The target is the head-tail adaptor protein, or possibly one domain of it. Proteins of this kind help join the head of a tailed phage to its tail. Everything below, structures and outcomes alike, was computed by a structural model and not measured, so read each effect as likely but unverified.

Target sequence: MDAGKLDTRVEVRRLTKTADTYGGYTSTTATASTIWAYKRETSGDISQENGKRRRELDIELIVRQKTADTILNTDLLKIENVSGEYRINGKFESDYKYFTTIKATKID

The site is a patch of strands and loops with a greasy, aromatic middle (L6, W36, A37, Y38, Y96, Y98, F99). Charges surround it: acidic D2, D7 and E80, and basic K5, R9, R64, K66 and K97. The binder is a 94-residue helical minibinder that meets this patch with its second and third helices.

Starting binder sequence: SFEELARAVVEASRESARAFYRALMALYFFYFRNIPGRLDPRRAKRVEKLLMRVYDYGEEIKAEREKGGSEEEIERLAEEIRRLLREAIELINQ

Predicted complex (target, then binder):
């Protein structure tokens, strides 16, 4: 069985621009949605400590394809119980029918 | 078994969104790993549709809990999940 976490809660954060009364705009980051994902860590670790840090930096999230379609590649991801946010590297067809694999990298 | 996992999904739908999602993903991975190759394509497609509707009802339960909704409505939605899963079990066992 995979070492991933089946019930990972993920907050999708989106930057939006809103016109103001002075002919410019303001930018806000807000939660676009909150989703469930199967979090899977990338392979290739050499040591247990290095592997833990590597797994936190580069991750895979398996979500329903329908859910993935609502997420913009420019959205940031905030993962439950993990500090910081992740940028989306890409969305790929998953091994599981009707699911999409989102690959993401932590922003320091 | 699929039946045991389906029962766990129904029970979890009454507990919490987290429990539901965990149980449902376990059911999905078991199904897609072990079952569709044993069904004719038409039945497999029908089962898939039922399983995806279960997810949608789970989202309705999540939304109901987030707005402080009634236990009666959550129970109604959980019964819809049970009905869908019972139908899926029947199709799998034909």
């Amino acid at each position: 069985m995979d070492a991933g976490k089946l019930d990972t809660r993920v907050e999708v954060r989106r930057l939006t621009k809103t016109a103001d009364t002075y002919g410019g705009y303001t930018s806000t980051t807000a939660t676009a949605s909150t989703i469930w994902a199967y979090k899977r860590e990338t392979s290739g670790d050499i040591s247990q400590e290095n592997g833990k840090r590597r797994r936190e930096l580069d991750i895979e999230l398996i979500v329903r394809q329908k859910t993935a379609d609502t997420i913009l590649n420019t959205d940031l991801l905030k993962i439950e119980n993990v500090s910081g946010e992740y940028r989306i590297n890409g969305k790929f067809e998953s091994d599981y029918k009707y699911f999409t694999t989102i690959k993401a990298t932590k922003i320091d | 078994s699929f039946e045991e996992l389906a029962r766990a999904v129904v029970e979890a739908s009454r507990e919490s969104a987290r429990a539901f999602y965990r149980a449902l993903m376990a059911l999905y991975f078991f199904y897609f790993r072990n079952i569709p190759g044993r069904l004719d394509p038409r039945r497999a497609k029908r089962v898939e549709k039922l399983l995806m509707r279960v997810y949608d009802y789970g989202e309705e339960i999540k939304a109901e809990r987030e707005k402080g909704g009634s236990e009666e409505e959550i129970e109604r939605l959980a019964e819809e999940i049970r009905r869908l899963l019972r139908e899926a079990i029947e199709l799998i066992n034909q």

In the starting model, helix 2 of the binder laid Y21, M25, Y28, F29 and F32 over the greasy middle, while R18 and R22 paired with the target's D7. Helix 3 added E48, M52, Y55 and D56, mostly around the target's K97, Y98 and R64. This was the first parent.

Design 1: Y21→F + R22→V

Both edits sat on the binder's helix 2. Y21 packed against the target's L6, D7, W36 and A37, and R22 packed on D7 and formed a salt bridge with it.

With Y21→F + R22→V, the binder may well bind the target far less avidly, so the parent stayed. The model gave no reliable placement for either new side chain, so there were no new contacts to read. One plausible factor is that valine has no charge with which to answer D7, but the two edits were not separated.

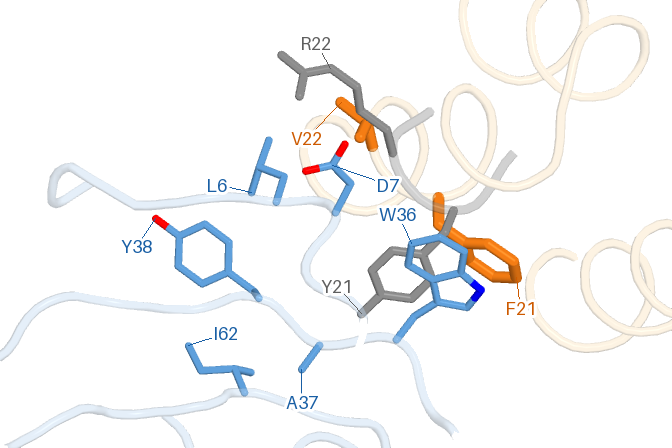
Close-up of Y21→F + R22→V, with the old side chains in gray, the new ones in orange and the target's L6, D7, W36, A37, Y38 and I62 in blue. Throughout, dashed lines are the polar contacts of just the one model drawn; the description keeps to bonds found in a majority of the models.

Design 2: R18→W + D56→Q

R18, near the start of helix 2, did several jobs. It formed salt bridges with the target's D7 and E80, hydrogen-bonded to the backbone of D7 and packed on W36, though it also sat near the like-charged K5. D56, on helix 3, formed a salt bridge with the target's R64.

Swap in R18→W + D56→Q and the binder ends up, by prediction, a far weaker binder. The parent was unchanged. Again the new contacts could not be read with confidence. Both edits removed a charge that had faced an opposite charge on the target, which probably hurt, though the share of each is unknown.

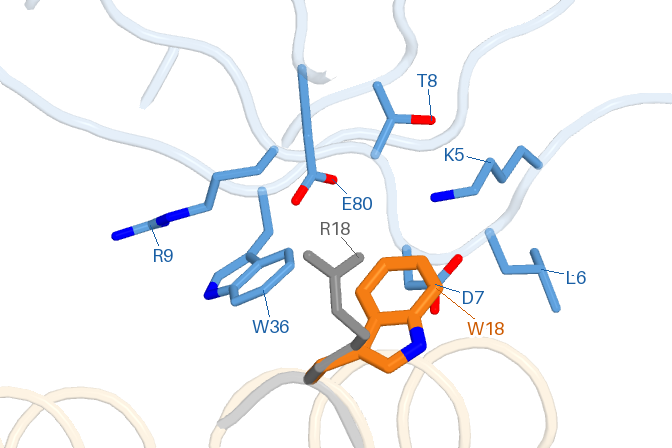
Close-up of R18→W, laid onto the earlier design's pose, with the target's K5, L6, D7, T8, R9, W36 and E80.

Design 3: M52→N + Y55→M

Both positions were on helix 3. M52 packed on the target's Y98, and Y55 packed on its R64.

Should M52→N + Y55→M be adopted, the target will be held more tightly, according to the model. Both edits were carried into the new parent. N52 kept its packing on Y98 and added a hydrogen bond to R64, while M55 touched both R64 and F99. Elsewhere, the binder's R33 gained a salt bridge with the target's D2, D56 gained one with K66, and Y21 gained a hydrogen bond to the backbone of W36. A polar side chain beside R64 and a greasy one beside F99 both make chemical sense, but the pair was only tested together.

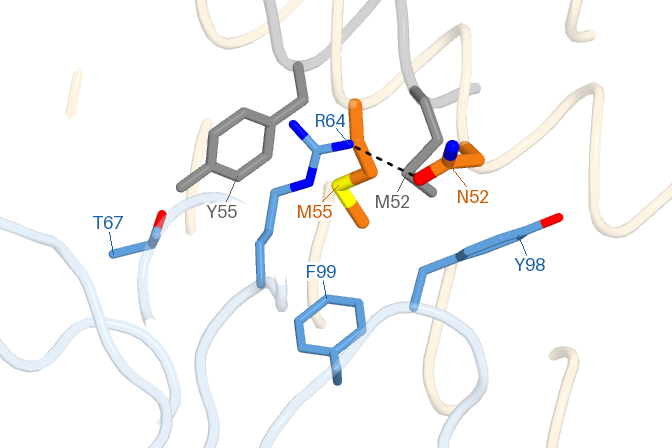
Close-up of M52→N + Y55→M, with the target's R64, T67, Y98 and F99.

Design 4: M25→F + D56→Q

M25, in the middle of helix 2, packed on the target's L6 and F99. D56 now had salt bridges with both R64 and K66.

The likely effect of M25→F + D56→Q is that binding gets weaker, so the parent stood. F25 actually touched more of the target, reaching L6, A37, Y38 and F99. Q56 was left with only a slight contact with K66, and Y21 lost its packing on L6 and its hydrogen bond to W36. The lost charge pairs at position 56 are a reasonable suspect, and the extra greasy contact evidently did not make up the difference.

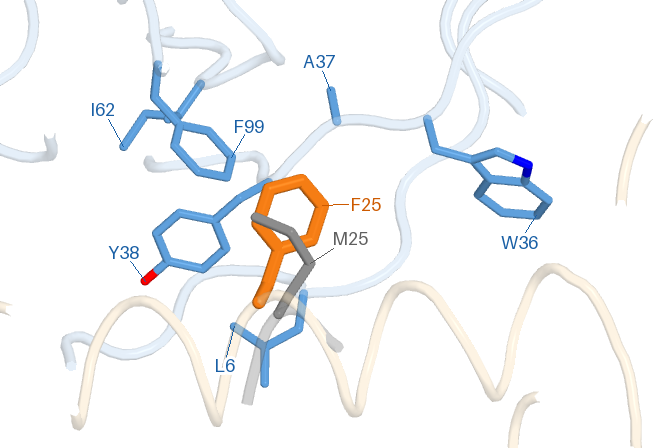
Close-up of M25→F, with the target's L6, W36, A37, Y38, I62 and F99.

Design 5: Y21→L + R33→Y

Y21 packed on the target's L6, D7 and W36 and hydrogen-bonded to the backbone of W36. R33, at the far end of helix 2, formed a salt bridge with D2 and a hydrogen bond with Y96.

With Y21→L + R33→Y, the binder is expected to hold the target far less avidly, and the parent was kept. L21 still packed on D7 and W36 but lost L6 and the hydrogen bond. Y33 packed on Y96 but no longer paired with D2. R18 also lost its hydrogen bond to the backbone of D7. Leucine cannot hydrogen-bond through its side chain and tyrosine carries no positive charge, so both edits gave up polar contacts.

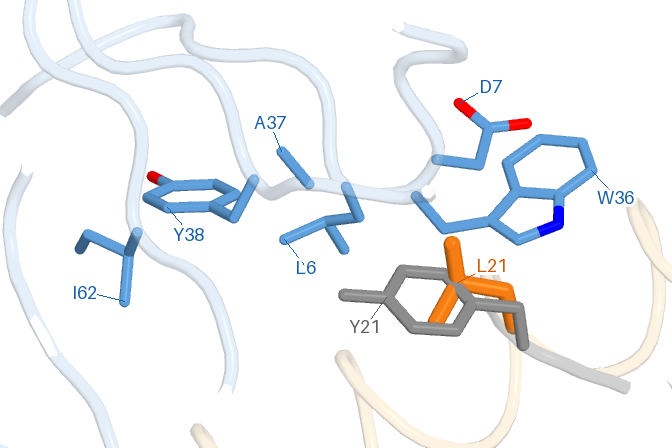
Close-up of Y21→L, with the target's L6, D7, W36, A37, Y38 and I62.

Design 6: R22→Y + K49→Q + D56→E

R22 packed on the target's L6 and D7 and formed a salt bridge with D7. K49, on helix 3, made only a slight contact with Y98. D56 bridged R64 and K66.

Swap in R22→Y + K49→Q + D56→E and the binder ends up a far weaker one in the model's view. The parent did not change. None of the new side chains could be placed reliably. Tyrosine cannot replace arginine's charge opposite D7, which may be part of the story. Glutamate keeps the charge of D56 but is longer, and its effect here cannot be isolated.

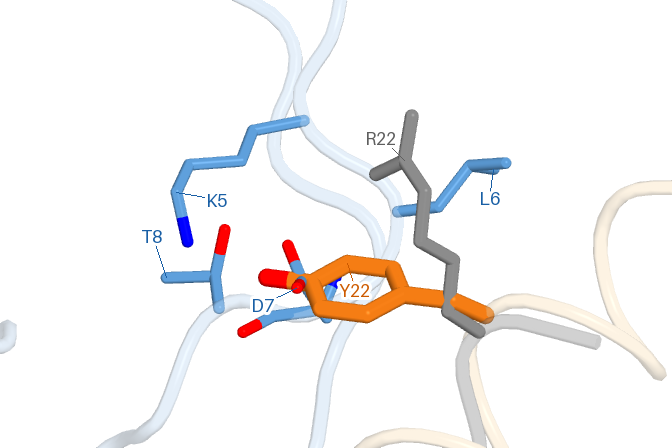
Close-up of R22→Y, laid onto the earlier design's pose, with the target's K5, L6, D7 and T8.

Design 7: F29→L + F32→Y

Both were on helix 2. F29 packed on the target's L6, Y38 and Y96, and F32 packed on K97.

Should F29→L + F32→Y be adopted, the target is predicted to be held more tightly. Both edits joined the parent. L29 kept Y38 and Y96 but let go of L6. Y32 packed on Y96 and hydrogen-bonded to the backbone of K97, and M25 picked up Y38. There were costs too, including the loss of Y21's hydrogen bond to W36. The hydroxyl that tyrosine adds is the clearest new feature, though the contacts don't show which edit mattered more.

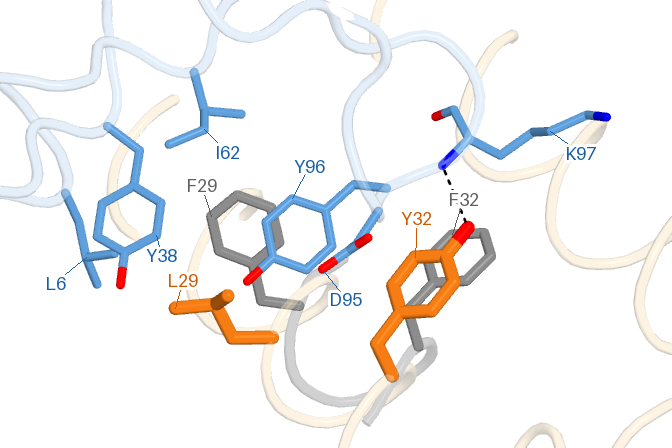
Close-up of F29→L + F32→Y, with the target's L6, Y38, I62, D95, Y96 and K97.

Design 8: A17→L + M25→Y + E59→G

A17, on helix 2, packed on the target's W36. M25 packed on L6, Y38 and F99. E59, on helix 3, made a slight contact with R64.

The likely effect of A17→L + M25→Y + E59→G is that binding gets much weaker, and the parent remained. No new contacts could be trusted. Leucine and tyrosine are bulkier than the residues they replaced and may have crowded the interface, while glycine tends to loosen a helix. Any of the three could be to blame.

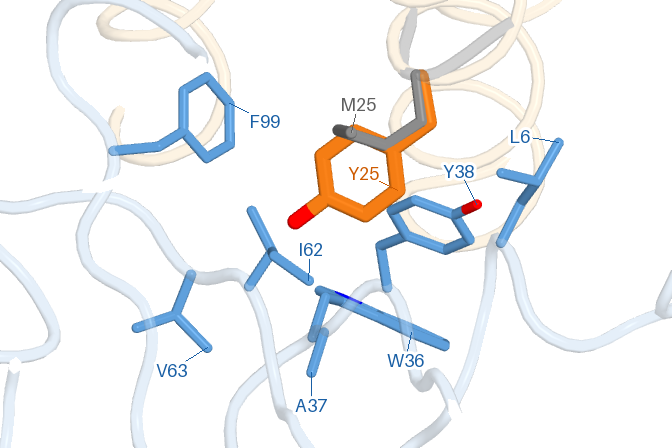
Close-up of M25→Y, laid onto the earlier design's pose, with the target's L6, W36, A37, Y38, I62, V63 and F99.

Design 9: Y21→F + R22→V + M55→W

This retested the first pair in the improved parent, with a helix 3 edit added. Y21 now packed on the target's L6, W36 and A37 and hydrogen-bonded to the backbone of I62. R22 packed on and paired with D7, and M55 packed on R64 and F99.

With Y21→F + R22→V + M55→W, the binder may well bind far less avidly, so the parent held. This time the contacts were readable. F21 kept all its packing but lost the hydrogen bond, V22 still touched D7 without the salt bridge, and W55 touched the same two residues as before. A17 lost W36, and R18 lost its packing on D7. Preserved packing alone was evidently not enough, and the missing polar contacts are the likeliest reason.

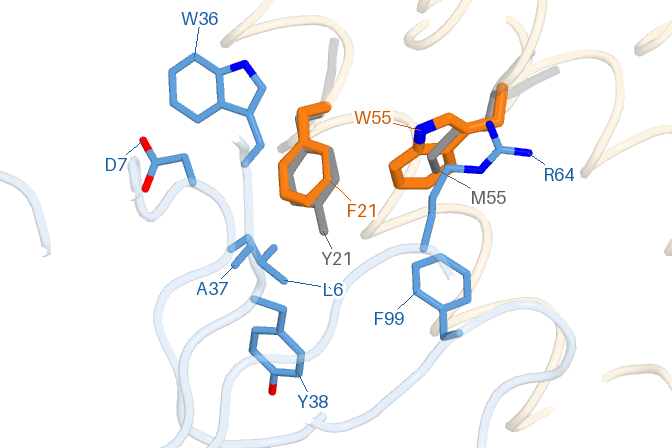
Close-up of Y21→F + M55→W, with the target's L6, D7, W36, A37, Y38, R64 and F99.

Design 10: Y28→M + L29→M + D56→E

Y28 packed on the target's F99, L29 on Y38 and Y96, and D56 bridged R64 and K66.

Swap in Y28→M + L29→M + D56→E and the binder ends up, on prediction, far weaker. The parent was retained. M28 still packed on F99, and M29 even added M1 and L6. E56 kept K66 but lost R64, which paired with the binder's E59 instead, and N52 lost its hydrogen bonds to R64. The disturbance around R64 is a fair suspect, but the contacts don't fully explain so large a drop.

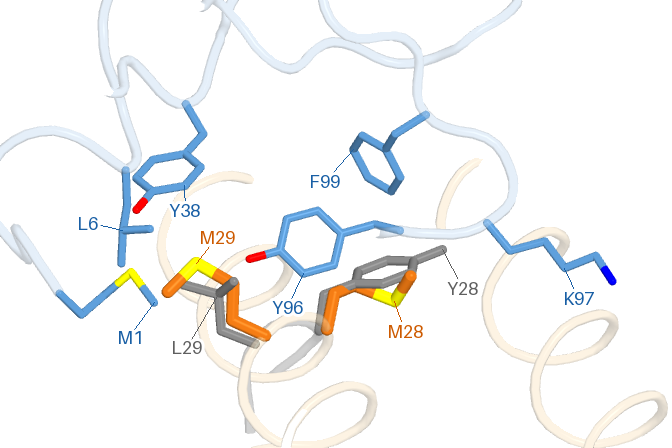
Close-up of Y28→M + L29→M, with the target's M1, L6, Y38, Y96, K97 and F99.

Design 11: A17→I + Y21→P + N52→F

A17 packed on the target's W36. Y21 packed on L6, W36 and A37 and hydrogen-bonded to the backbone of I62. N52 packed on Y98 and hydrogen-bonded to R64 through both its side chain and its backbone.

Should A17→I + Y21→P + N52→F be adopted, the target will probably be held far more weakly. The parent carried on. No new contacts could be read. Proline in the middle of a helix usually breaks or kinks it, which would be reason enough, so this design says little about the other two edits.

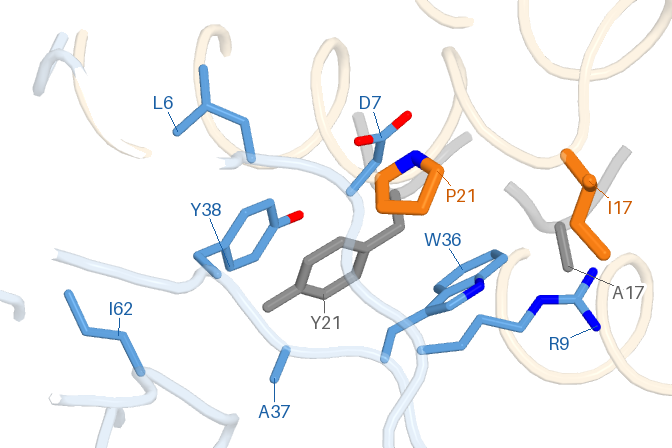
Close-up of A17→I + Y21→P, with the target's L6, D7, R9, W36, A37, Y38 and I62.

Design 12: A17→I + M25→R + L29→F

A17 packed on the target's W36, M25 on L6, Y38 and F99, and L29 on Y38 and Y96. The last edit restored the starting residue at 29.

The likely effect of A17→I + M25→R + L29→F is that binding gets far weaker, and the parent was left alone. The new side chains had no dependable placement. Putting a charged arginine where methionine had met three greasy or aromatic residues is the most suspicious change, though not a proven culprit.

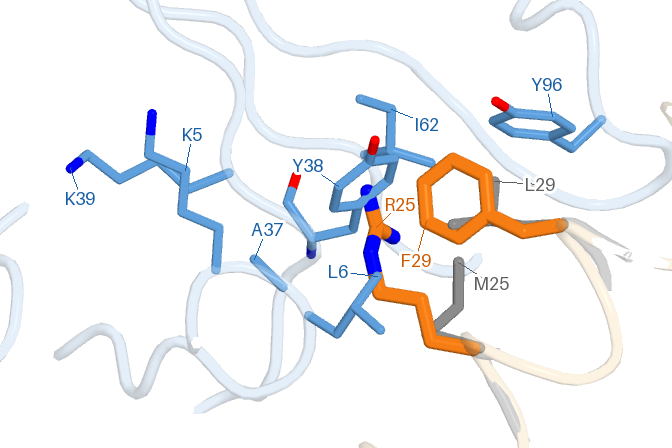
Close-up of M25→R + L29→F, laid onto the earlier design's pose, with the target's K5, L6, A37, Y38, K39, I62 and Y96.

Design 13: Y21→H + A26→M

Y21 had the same contacts with L6, W36, A37 and I62. A26, also on helix 2, only grazed L6.

With Y21→H + A26→M, the binder may well bind the target about as it did before, so the parent was not replaced. H21 packed on W36 and hydrogen-bonded to the backbone of L6, and M26 packed on L6. K62 gained W36, and E66 gained a salt bridge with R9. Against that, R18 and R22 both lost their salt bridges with D7. Gains and losses may simply have balanced.

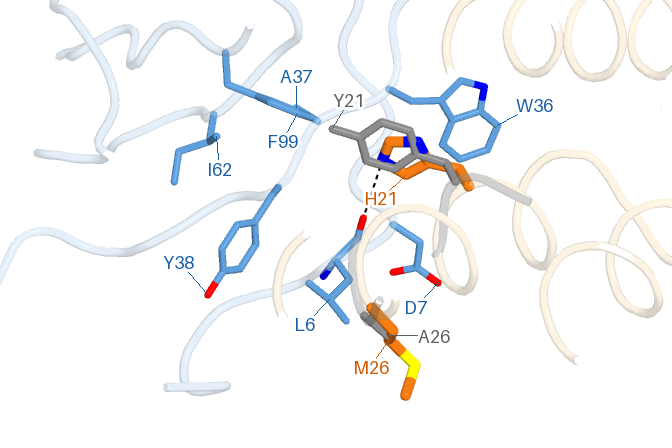
Close-up of Y21→H + A26→M, with the target's L6, D7, W36, A37, Y38, I62 and F99.

Design 14: M25→K + K49→E + M55→P

M25 packed on the target's L6, Y38 and F99, K49 made a slight contact with Y98, and M55 packed on R64 and F99.

Swap in M25→K + K49→E + M55→P and the binder ends up a far weaker binder, as modelled. The parent stayed in place. No new contacts were dependable. A charge at the greasy position 25 and a proline within helix 3 are both plausible causes, and they can't be told apart.

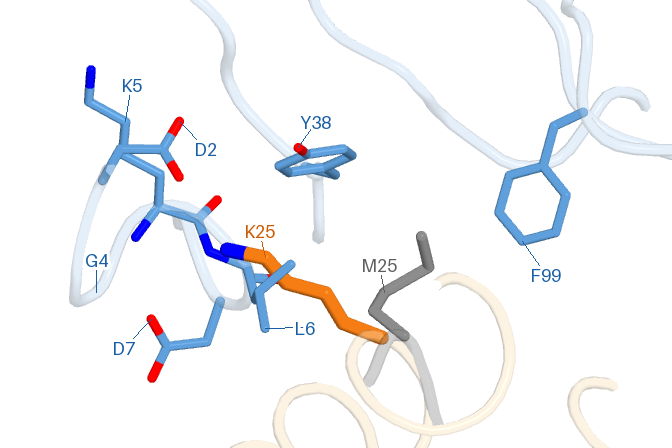
Close-up of M25→K, laid onto the earlier design's pose, with the target's D2, G4, K5, L6, D7, Y38 and F99.

Design 15: Y21→H + P36→R + R86→E

Y21 again packed on L6, W36 and A37 and hydrogen-bonded to the backbone of I62. P36, in a loop, and R86, on helix 4, had no steady contact with the target.

Should Y21→H + P36→R + R86→E be adopted, the target is expected to be held more tightly. All three edits entered the new parent. H21 kept W36 and A37 and hydrogen-bonded to the backbone of L6, while Y28 gained packing on Y96. R36 and E86 still made no steady contact. Histidine suits a spot that offers both aromatic packing and a polar backbone, but the same edit brought no clear gain alongside A26→M, so it can't be given sole credit.

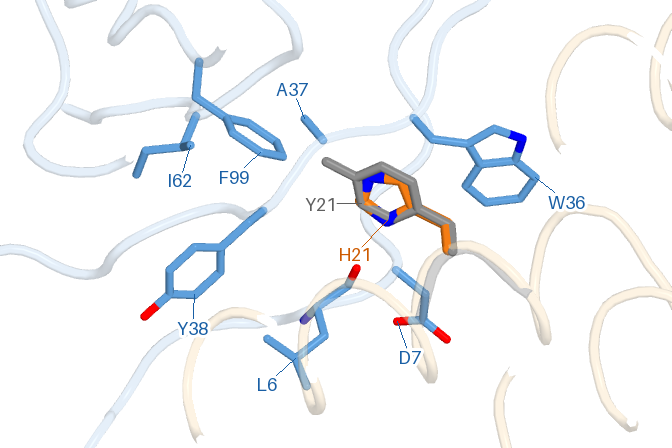
Close-up of Y21→H, with the target's L6, D7, W36, A37, Y38, I62 and F99.

Design 16: N52→Y + M55→E

N52 packed on the target's Y98 and hydrogen-bonded to R64 through both side chain and backbone. M55 packed on R64 and F99.

The likely effect of N52→Y + M55→E is that binding gets far weaker, so the parent stood. Y52 packed on R64 and K66 and hydrogen-bonded to K66, but lost Y98. E55 gained a salt bridge with R64 but lost F99. A17, H21 and Y28 each lost a contact as well. The new polar contacts probably did not repay the lost aromatic ones.

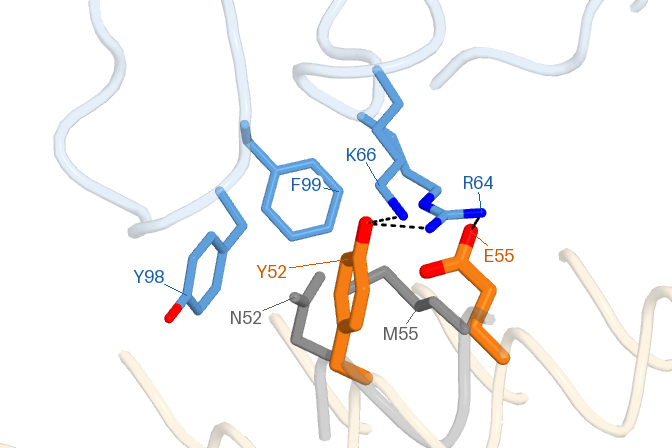
Close-up of N52→Y + M55→E, with the target's R64, K66, Y98 and F99.

The best design overall

The last parent, from design 15, finished as the best, and was predicted to bind far better than the start. It carries M52→N, Y55→M, F29→L, F32→Y, Y21→H, P36→R and R86→E.

Final binder sequence: SFEELARAVVEASRESARAFHRALMALYLFYYRNIRGRLDPRRAKRVEKLLNRVMDYGEEIKAEREKGGSEEEIERLAEEIRRLLEEAIELINQ

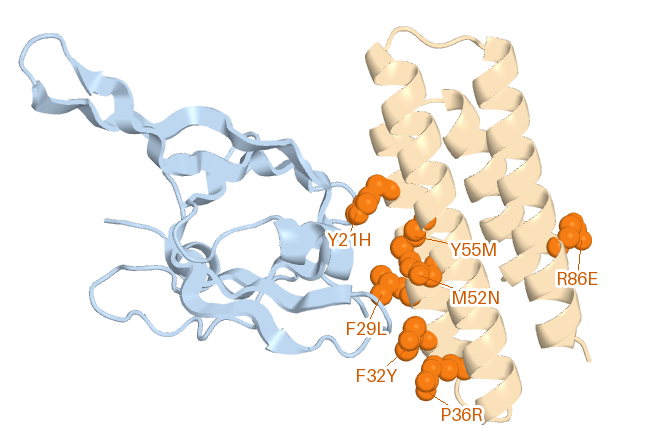
The whole final complex, with the target in pale blue, the binder in pale orange and the side chains that differ from the start as orange spheres.

What this target wants from a binder

The predictions favor a binder whose helix 2 covers the greasy middle of the site and whose charges answer those around it. On the binder, R18 and R22 should stay positive to face the target's D7, and R33 does the same for D2. Every design that removed one of these charges was predicted to be far worse, though always alongside other edits.

Position 21 favors a ring that can also hydrogen-bond: tyrosine served well, and histidine did at least as well in its two combinations. Phenylalanine, leucine and proline all appeared in much weaker designs. Position 25 favors methionine against L6, Y38 and F99. Lysine, arginine and the bulkier aromatics all came with losses. Small A17 is best left alone near W36, since leucine and isoleucine appeared only in failing combinations. Leucine at 29 and tyrosine at 32 arrived together and are best kept together, with Y28 beside them.

On helix 3, asparagine at 52 and methionine at 55 suit the corner formed by R64, Y98 and F99. Aspartate at 56 fits between R64 and K66, and neither glutamine nor the longer glutamate appeared in a design that held up. Above all, avoid proline within the helices, charges over the greasy middle, and trades that keep the packing but give up a salt bridge. Most edits were tested in groups, so these are leanings and not rules.